Antibody Fv variants against lactoylglutathione lyase

Target, a lactoylglutathione lyase from Pseudomonadota: MNTEITSSNTPHAILYTMVRVKDLDRSLRFYCDALGMQEMRRETFADAKFTLVFVGYANSSALIELTYNWGDNSYSHGTGYGHIALEVQNIQQVCNHLSEFGIKIVRAPGPMKMAPDETAEREIIAFIEDPDGYKIELIQAP

Starting Fv: VH: QVQLVQSGAEVKKPGSSVKVSCKASGGSFSDYSIHWVRQAPGQGLEWIGRIMPLFDLLNYNQKFKGRATITADKSTSTAYMELSSLRSEDTAVYYCARVVSTRGYVRYYWGQGTLVTVSS VL: QIQLTQSPSSLSASVGDRVTITCSASSSIVNVYWYQQKPGKAPKAWIYYTNNLESGVPSRFSGSGSGTDYTLTISSLQPEDFATYYCQQIENNDLTFGGGTKVEIK

In silico complex, binder last:
């Protein structure tokens, strides 16, 4: 029985996740200055009155699309949205830096409350919140 | 250059409240946290709380929760700390401190201090 | 809330002495900050991220430590170093100061 799956008949990459932001400069301060991401691409659609900015890390192809609709907007996240997860090398040091920056730490660094079994190592995680209330999970690299 | 100028000294009666101001100049107000710290005569430094205006973040020392109120006015680049239900042990110099955080470093800039005296 | 305990609370020393001040945390932390304060003045940032001197701080000052135990050291005390020194930490948006160490002239 052949269990190999080829990528030629299926999508092969997640390119980005999009979130809507109320204030583009505020979001860039958060994602680029606090979290160390780079602005990879910017697209301004003046007739339609919105701007897209794509941010990410230089060594990764995965991006976050920041969608700014011009003007005074409000958004609800619904009940089904979860979070985006970011890998960090030293979670306590990162969270200390983010605290200095003035980023909301929603859940302090520590082992997950649950593990898949009693003998499994628990991931060390934290949660922060972006300026529009989107939760972001930080996970310490193994 | 970042400069923080605080409001003048105040004398208050027990049970009243005080509102100290901290005006920032010489840099962007919205990018940085403003902390409030007090020091009673002959005593050490005690953190009251922090506001980060850009991200609408407020944190309070548990000791002052319910009595301290920290606010900011971006249009005047001014932060405020109000302490209610004053007692004699609230006599202290109250400092604001602006924290400039960038990738790789943190810088603290302190106001000159505001003496608040609580006496009957 | 993480408590910082400084030791000693005060000390008397002569110009030229080596001075060591300790800061102990109630649970493990990543970094401490140090401040120098002279009477009647606001504190000055002195050492950040445990061992980095602020601009203008003389090289006779050093900081070290990890986990729960941190130190500030003055290798050869000078007249301008007589002051109170405070350690500080900020973990998870919660900032605390040590009780201070007053360094006095003998």
């Amino acid at each position: 029985m052949n269990t190999e799956i080829t990528s030629s008949n299926t999508p092969h990459a997640i390119l980005y996740t999009m979130v809507r932001v109320k204030d583009l400069d505020r979001s860039l301060r958060f994602y680029c200055d606090a979290l160390g991401m780079q602005e990879m691409r910017r697209e301004t659609f003046a007739d339609a009155k919105f701007t897209l900015v794509f941010v990410g890390y230089a060594n990764s192809s995965a991006l976050i699309e920041l969608t700014y609709n011009w003007g005074d907007n409000s958004y609800s996240h619904g009940t089904g949205y979860g979070h985006i997860a970011l890998e960090v090398q030293n979670i306590q040091q990162v969270c200390n830096h983010l605290s200095e920056f003035g980023i909301k730490i929603v859940r302090a660094p520590g082992p997950m409350k649950m593990a898949p079994d009693e003998t499994a190592e628990r991931e060390i995680i934290a949660f922060i919140e972006d300026p529009d209330g989107y939760k972001i999970e930080l996970i310490q690299a193994p | 250059q970042v400069q923080l100028v605080q409001s003048g000294a105040e004398v208050k009666k027990p049970g009243s409240s005080v509102k100290v101001s901290c005006k920032a100049s010489g840099g962007s107000f919205s990018d940085y946290s403003i902390h409030w710290v007090r020091q009673a005569p002959g005593q050490g430094l005690e953190w009251i709380g922090r506001i980060m205006p850009l991200f609408d973040l407020l944190n309070y020392n548990q000791k002052f929760k319910g009595r301290a109120t920290i606010t900011a006015d971006k249009s005047t680049s001014t932060a405020y700390m109000e302490l209610s239900s004053l007692r004699s042990e609230d006599t202290a110099v109250y400092y604001c401190a602006r924290v400039v955080s960038t990738r790789g470093y943190v810088r603290y800039y302190w106001g000159q201090g505001t003496l608040v005296t609580v006496s009957s | 809330q993480i408590q910082l305990t400084q030791s000693p609370s005060s000390l008397s020393a002569s110009v030229g002495d080596r001075v060591t001040i300790t800061c102990s945390a109630s649970s493990s932390i990543v970094n401490v900050y140090w401040y120098q304060q002279k009477p009647g003045k606001a504190p000055k940032a002195w050492i950040y991220y445990t061992n980095n001197l602020e601009s203008g701080v003389p090289s006779r000052f050093s900081g070290s430590g990890s986990g729960t135990d941190y130190t500030l050291t003055i290798s050869s005390l000078q007249p301008e170093d007589f002051a109170t020194y405070y350690c500080q930490q900020i973990e998870n948006n919660d900032l605390t100061f040590g009780g201070g160490t007053k360094v006095e002239i003998k």

The site was largely helical, with Arg26, Arg29 and Phe30 on one side, the stretch from Gln92 to Phe101 on the other, and an adjoining loop beginning at Gly102. Antibody residues are marked HC (heavy chain) or LC (light chain) and numbered sequentially along each chain; unmarked residues are the target's. All structures and binding effects here were predicted by a model, and none is an experimental finding.

1. The mutant combining HC L54V, HC S101K and LC Y33H came out behind the start in the prediction. HC Leu54 had rested against Arg26 and Arg29, HC Ser101 against Phe101, and LC Tyr33 had hydrogen-bonded to Glu100. The mutant could not be placed reliably, and no single substitution could be blamed.

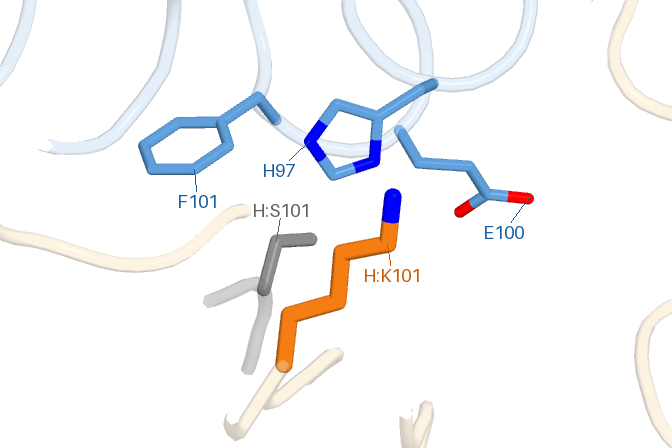
HC S101K overlaid on the earlier pose near His97, Glu100 and Phe101, with the old side chain gray, the new one orange and target residues blue. In every panel, a dashed line is a polar contact in that particular model; the text goes by what most predictions agree on, which may be fewer bonds.

2. HC L54D with LC Q88A was predicted to weaken binding. No dependable pose emerged, but aspartate may have poorly replaced leucine's nonpolar packing along Arg26 and Arg29, despite its complementary charge. LC Gln88 had made no consistent target contact, though an indirect effect remained possible.

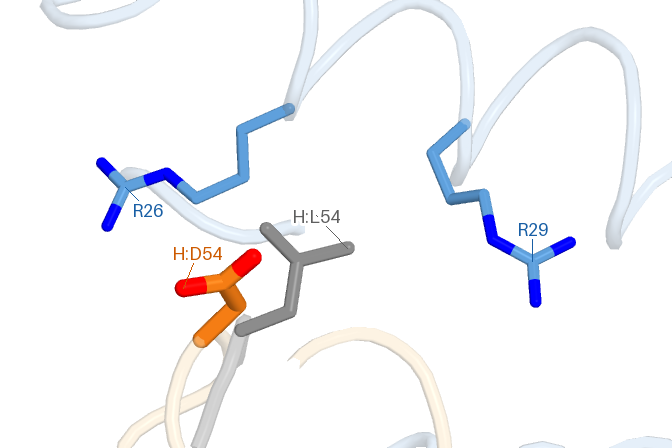
HC L54D overlaid on the earlier pose, with Arg26 and Arg29.

3. HC S101P, in CDR-H3, came out ahead in the prediction and became the working design. Proline lay against Phe101 as serine had, while the backbone hydrogen bond from HC Asp31 to Arg29 and some packing on Ile103 and Ile105 disappeared. The contacts did not explain the gain.

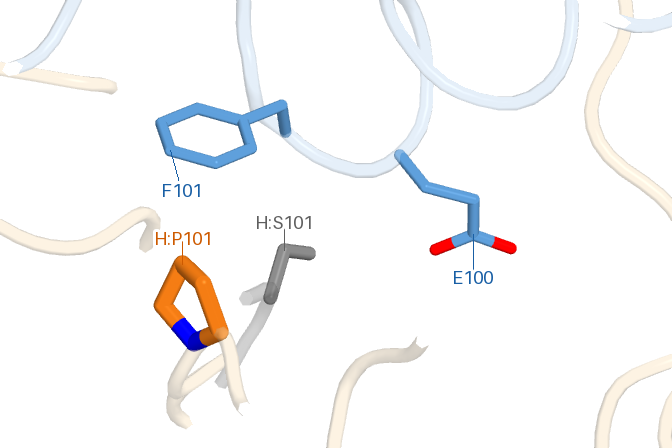
HC S101P beside Glu100 and Phe101.

4. Together, LC V30Y, N92V and N93T were predicted to weaken binding greatly. LC Val30 had contacted Gln92, Gln93 and Asn96. Both CDR-L3 asparagines had bonded to Ser99 through their backbones, and LC Asn93 also to the main chain of Ile103 and Ile105. The new contacts were too uncertain to interpret.

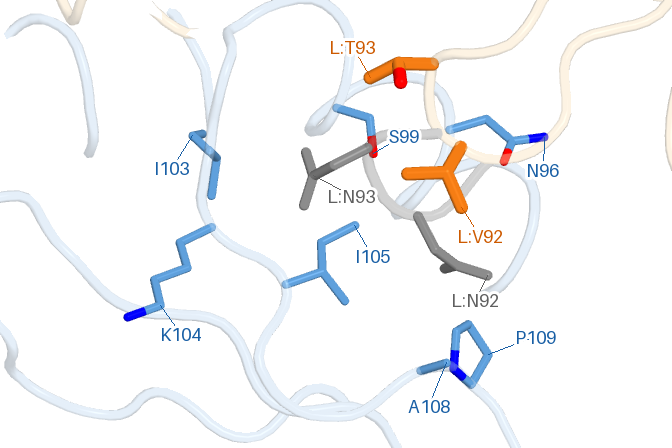
LC N92V and N93T, with Asn96, Ser99, Ile103, Ile105 and Ala108 among the surrounding residues.

5. LC N93L alone fell far behind the working design in the prediction. Leucine resembles asparagine in size but lacks the amide that bonded to the backbone of Ile103 and Ile105. That loss was a plausible cause, although there was no trustworthy pose to check it against.

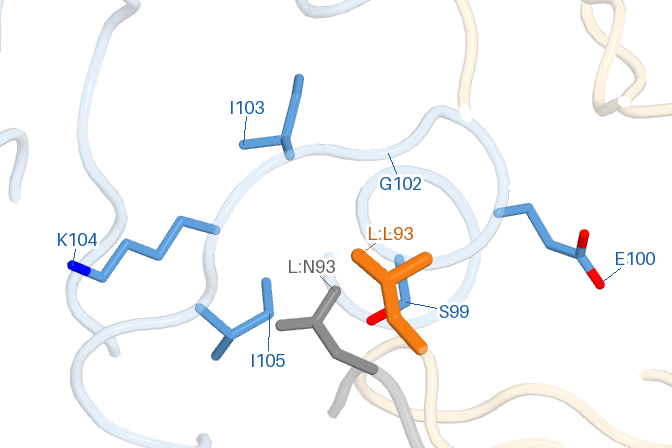
LC N93L overlaid on the earlier pose near Ser99, Ile103 and Ile105.

6. HC Y32N, in CDR-H1, was predicted to strengthen binding and was kept. Tyrosine had only grazed Arg29, and the smaller asparagine made no persistent target contact, leaving the reason unclear.

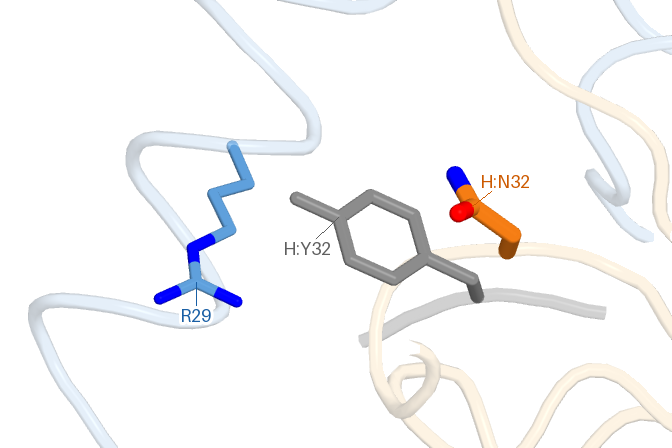
HC Y32N beside Arg29.

7. The CDR-H3 pair HC G104Q and V106A came out far ahead in the prediction, and both were carried forward. Their own contacts changed little: HC Gln104 brushed His97 and HC Ala106 sat against Glu100. Elsewhere, HC Val99 reached Glu100, and HC Asn32 and the HC Asp31 backbone hydrogen-bonded to Arg29, while the HC Asp31 salt bridge to Arg29 and some Phe101 packing were lost. The loops may have settled more favorably, but neither substitution was tested alone.

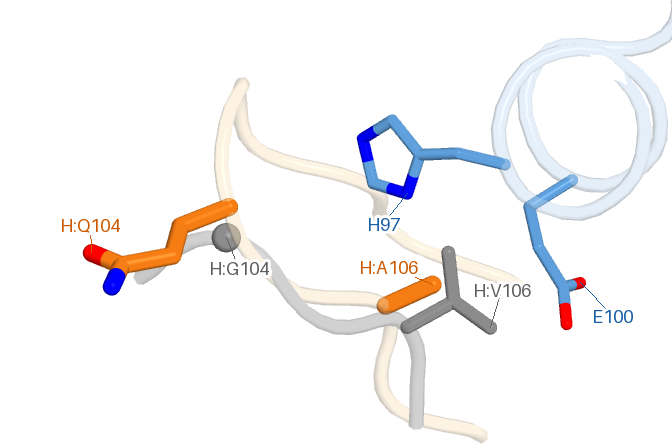
HC V106A and G104Q, with His97 and Glu100.

8. Predicted binding weakened sharply with HC D31G, HC L54K and LC I90Y. The original HC residues had both contacted Arg29, and LC Ile90 had fitted against Ser99 and Glu100. Lysine might have been repelled by Arg26 and Arg29, or tyrosine might have been too bulky, but the pose was unresolved.

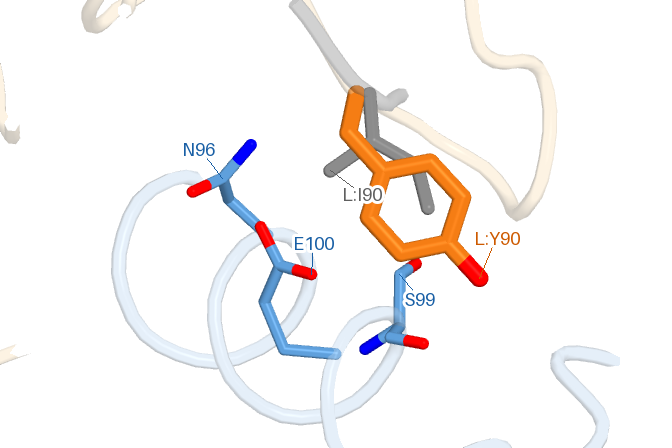
LC I90Y overlaid on the earlier pose, with Asn96, Ser99 and Glu100.

9. The reversion HC P101S came out about level in the prediction, so proline stayed. Serine kept the Phe101 contact and exchanged packing on Glu100 for a backbone hydrogen bond to Arg29. Proline's earlier advantage apparently depended on the surrounding sequence.

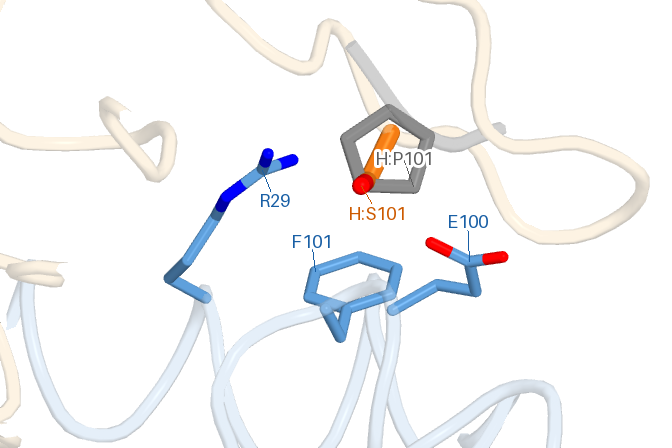
HC P101S, with Arg29, Glu100 and Phe101.

10. HC M52N with HC P101L finished far behind in the prediction. In CDR-H2, methionine's packing against Gly102 gave way to an asparagine hydrogen bond to the Phe101 backbone. HC Leu101 touched Phe101 but no longer Glu100, and the bonds from HC Asn32 to Arg29 and HC Arg103 to Met37 vanished. These losses seemingly outweighed the new bond.

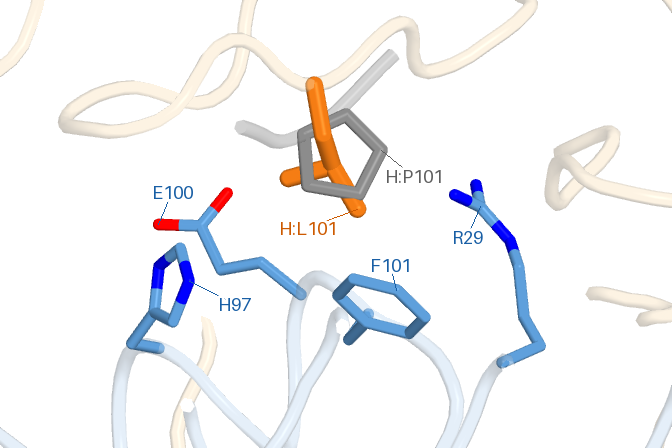
HC P101L, with Arg29, His97, Glu100 and Phe101.

11. HC V99I, at the base of CDR-H3, was predicted to weaken binding greatly. Valine had packed against Glu100, whereas the larger isoleucine scarcely met it. HC Pro101 lost its Glu100 packing, HC Tyr108 its Glu100 hydrogen bond, and HC Asn32 its bond to Arg29, suggesting little room for extra bulk.

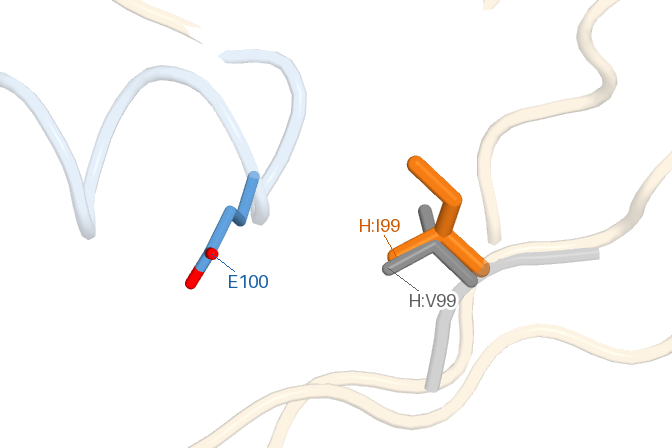
HC V99I beside Glu100.

12. The prediction put HC R103F behind the working design. This CDR-H3 arginine had hydrogen-bonded to the backbones of Cys32 and Met37 and lain against Gly36. Phenylalanine only packed against Asp33, and its ring's inability to donate hydrogen bonds probably contributed to the decline.

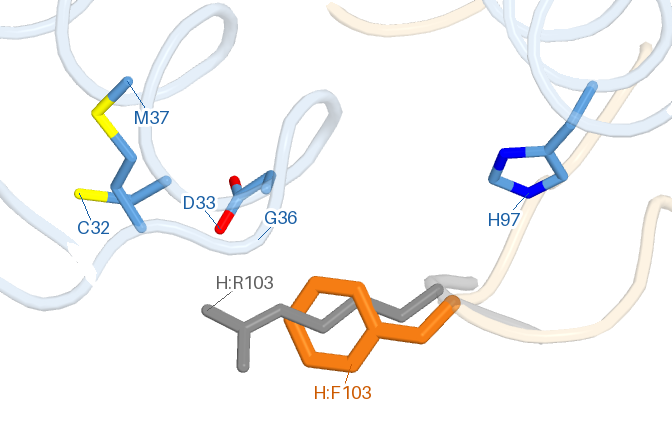
HC R103F, with Cys32, Asp33, Gly36, Met37 and His97.

13. LC N92T came out far behind in the prediction. Asparagine was by now only loosely engaged, whereas threonine packed against Ile105 and Ala108 and bonded to Ser99 through its backbone. However, HC Tyr108 let go of Glu100 and HC Asn32 lost its Arg29 bond, so the closer local fit may have come at the heavy chain's expense.

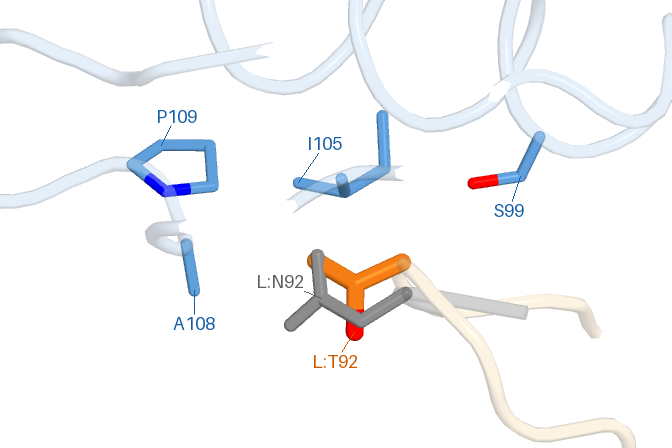
LC N92T, with Ser99, Ile105, Ala108 and Pro109.

14. HC S33P, HC L57T and LC E91W were together predicted to strengthen binding, and all entered the working design. LC Glu91 had merely skimmed the target, but tryptophan spread across Gln92, Cys95, Asn96 and Pro109. HC Pro33 firmed up a marginal contact with Phe101, and HC Thr57 replaced leucine's loop packing with a hydrogen bond to the Gly102 backbone. Losses included the HC Asp56 salt bridge to Arg26. The credit could not be divided among the substitutions.

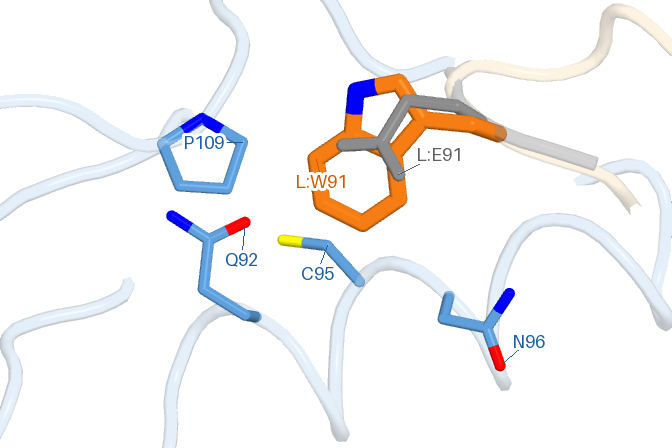
LC E91W, with Gln92, Cys95, Asn96 and Pro109.

15. Combining HC Y108V with LC N93S weakened predicted binding severely. Valine retained neither tyrosine's hydrogen bond to Glu100 nor its packing there. Serine hardly reached Ser99 and Ile103, both hydrogen-bond partners of LC Asn93. Either shortened side chain could have been responsible.

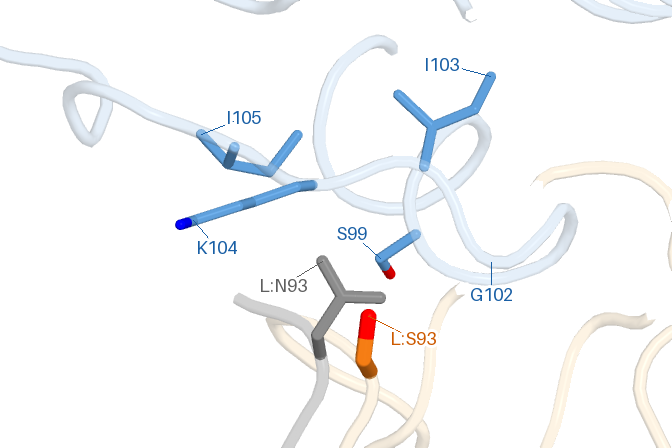
LC N93S, with Ser99 and the loop from Gly102 to Ile105.

16. The mutant carrying HC F55Y, LC Y49L and LC N93I came out far behind in the prediction. HC Phe55 had nestled among Arg26, Arg29, Phe30, Ile103 and Pro131, of which tyrosine kept only Pro131. LC Leu49 lost the hydrogen bond to His97, and LC Ile93 those to Ser99 and Ile103. The whole pose shifted, obscuring individual effects.

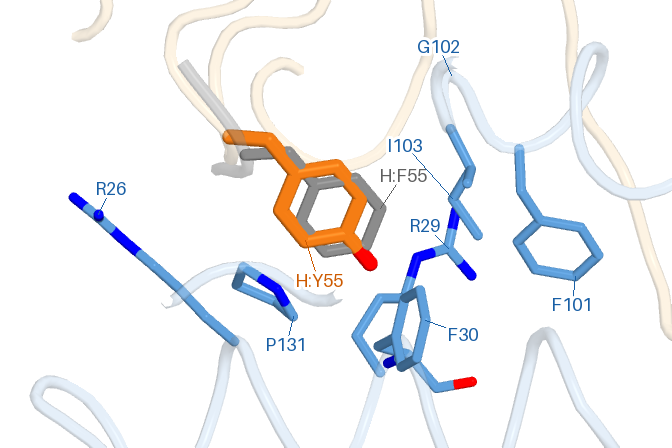
HC F55Y, with neighbors including Arg26, Arg29, Phe30, Ile103 and Pro131.

17. HC Q104N left predicted binding essentially unchanged and was not kept. Both amides made only glancing contact with His97, which may explain why their length mattered little.

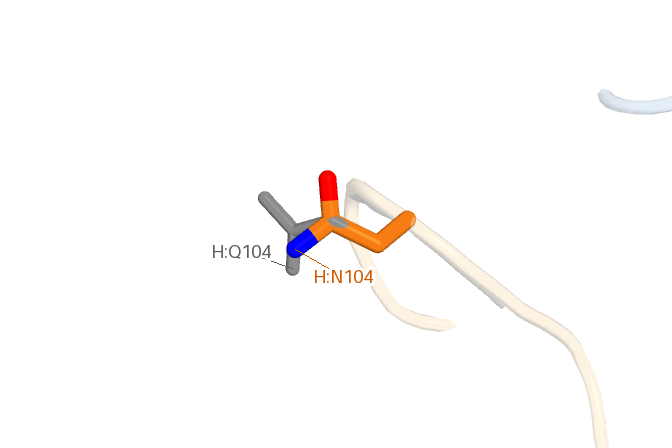
HC Q104N, with no target residue close enough to be drawn.

The best design overall was mutant 14, which came out far ahead of the start in the prediction and had a confidently modelled interface. It carried HC Y32N, S33P, L57T, S101P, G104Q and V106A, with LC E91W.

Final Fv: VH: QVQLVQSGAEVKKPGSSVKVSCKASGGSFSDNPIHWVRQAPGQGLEWIGRIMPLFDTLNYNQKFKGRATITADKSTSTAYMELSSLRSEDTAVYYCARVVPTRQYARYYWGQGTLVTVSS VL: QIQLTQSPSSLSASVGDRVTITCSASSSIVNVYWYQQKPGKAPKAWIYYTNNLESGVPSRFSGSGSGTDYTLTISSLQPEDFATYYCQQIWNNDLTFGGGTKVEIK

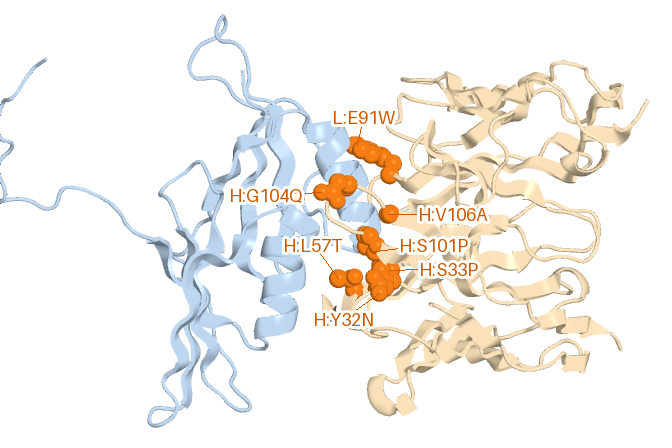
The final complex, with the target pale blue, the binder pale orange and side chains that differ from the start as orange spheres.

The predictions favored a binder that surrounded Glu100 with hydrogen-bonding tyrosines, HC Tyr108 and LC Tyr33, and compact residues such as HC Val99 and HC Ala106. Proline or serine served at HC 101 once the neighboring substitutions were in place. Exposed target backbone appeared to suit polar partners, particularly LC Asn93 at Ile103 and HC Arg103 at Cys32 and Met37. HC Leu54 and HC Phe55 supplied nonpolar packing around Arg26 and Arg29, with asparagine preferred to tyrosine at HC 32. The broad ring of LC Trp91 was favored as part of a set with HC Pro33 and HC Thr57.

The clearest changes to avoid were leucine at LC 93, threonine at LC 92, isoleucine at HC 99 and phenylalanine at HC 103. Every combination that replaced LC Asn93 or HC Leu54 also came out behind in the prediction, although HC Leu54 was never changed alone.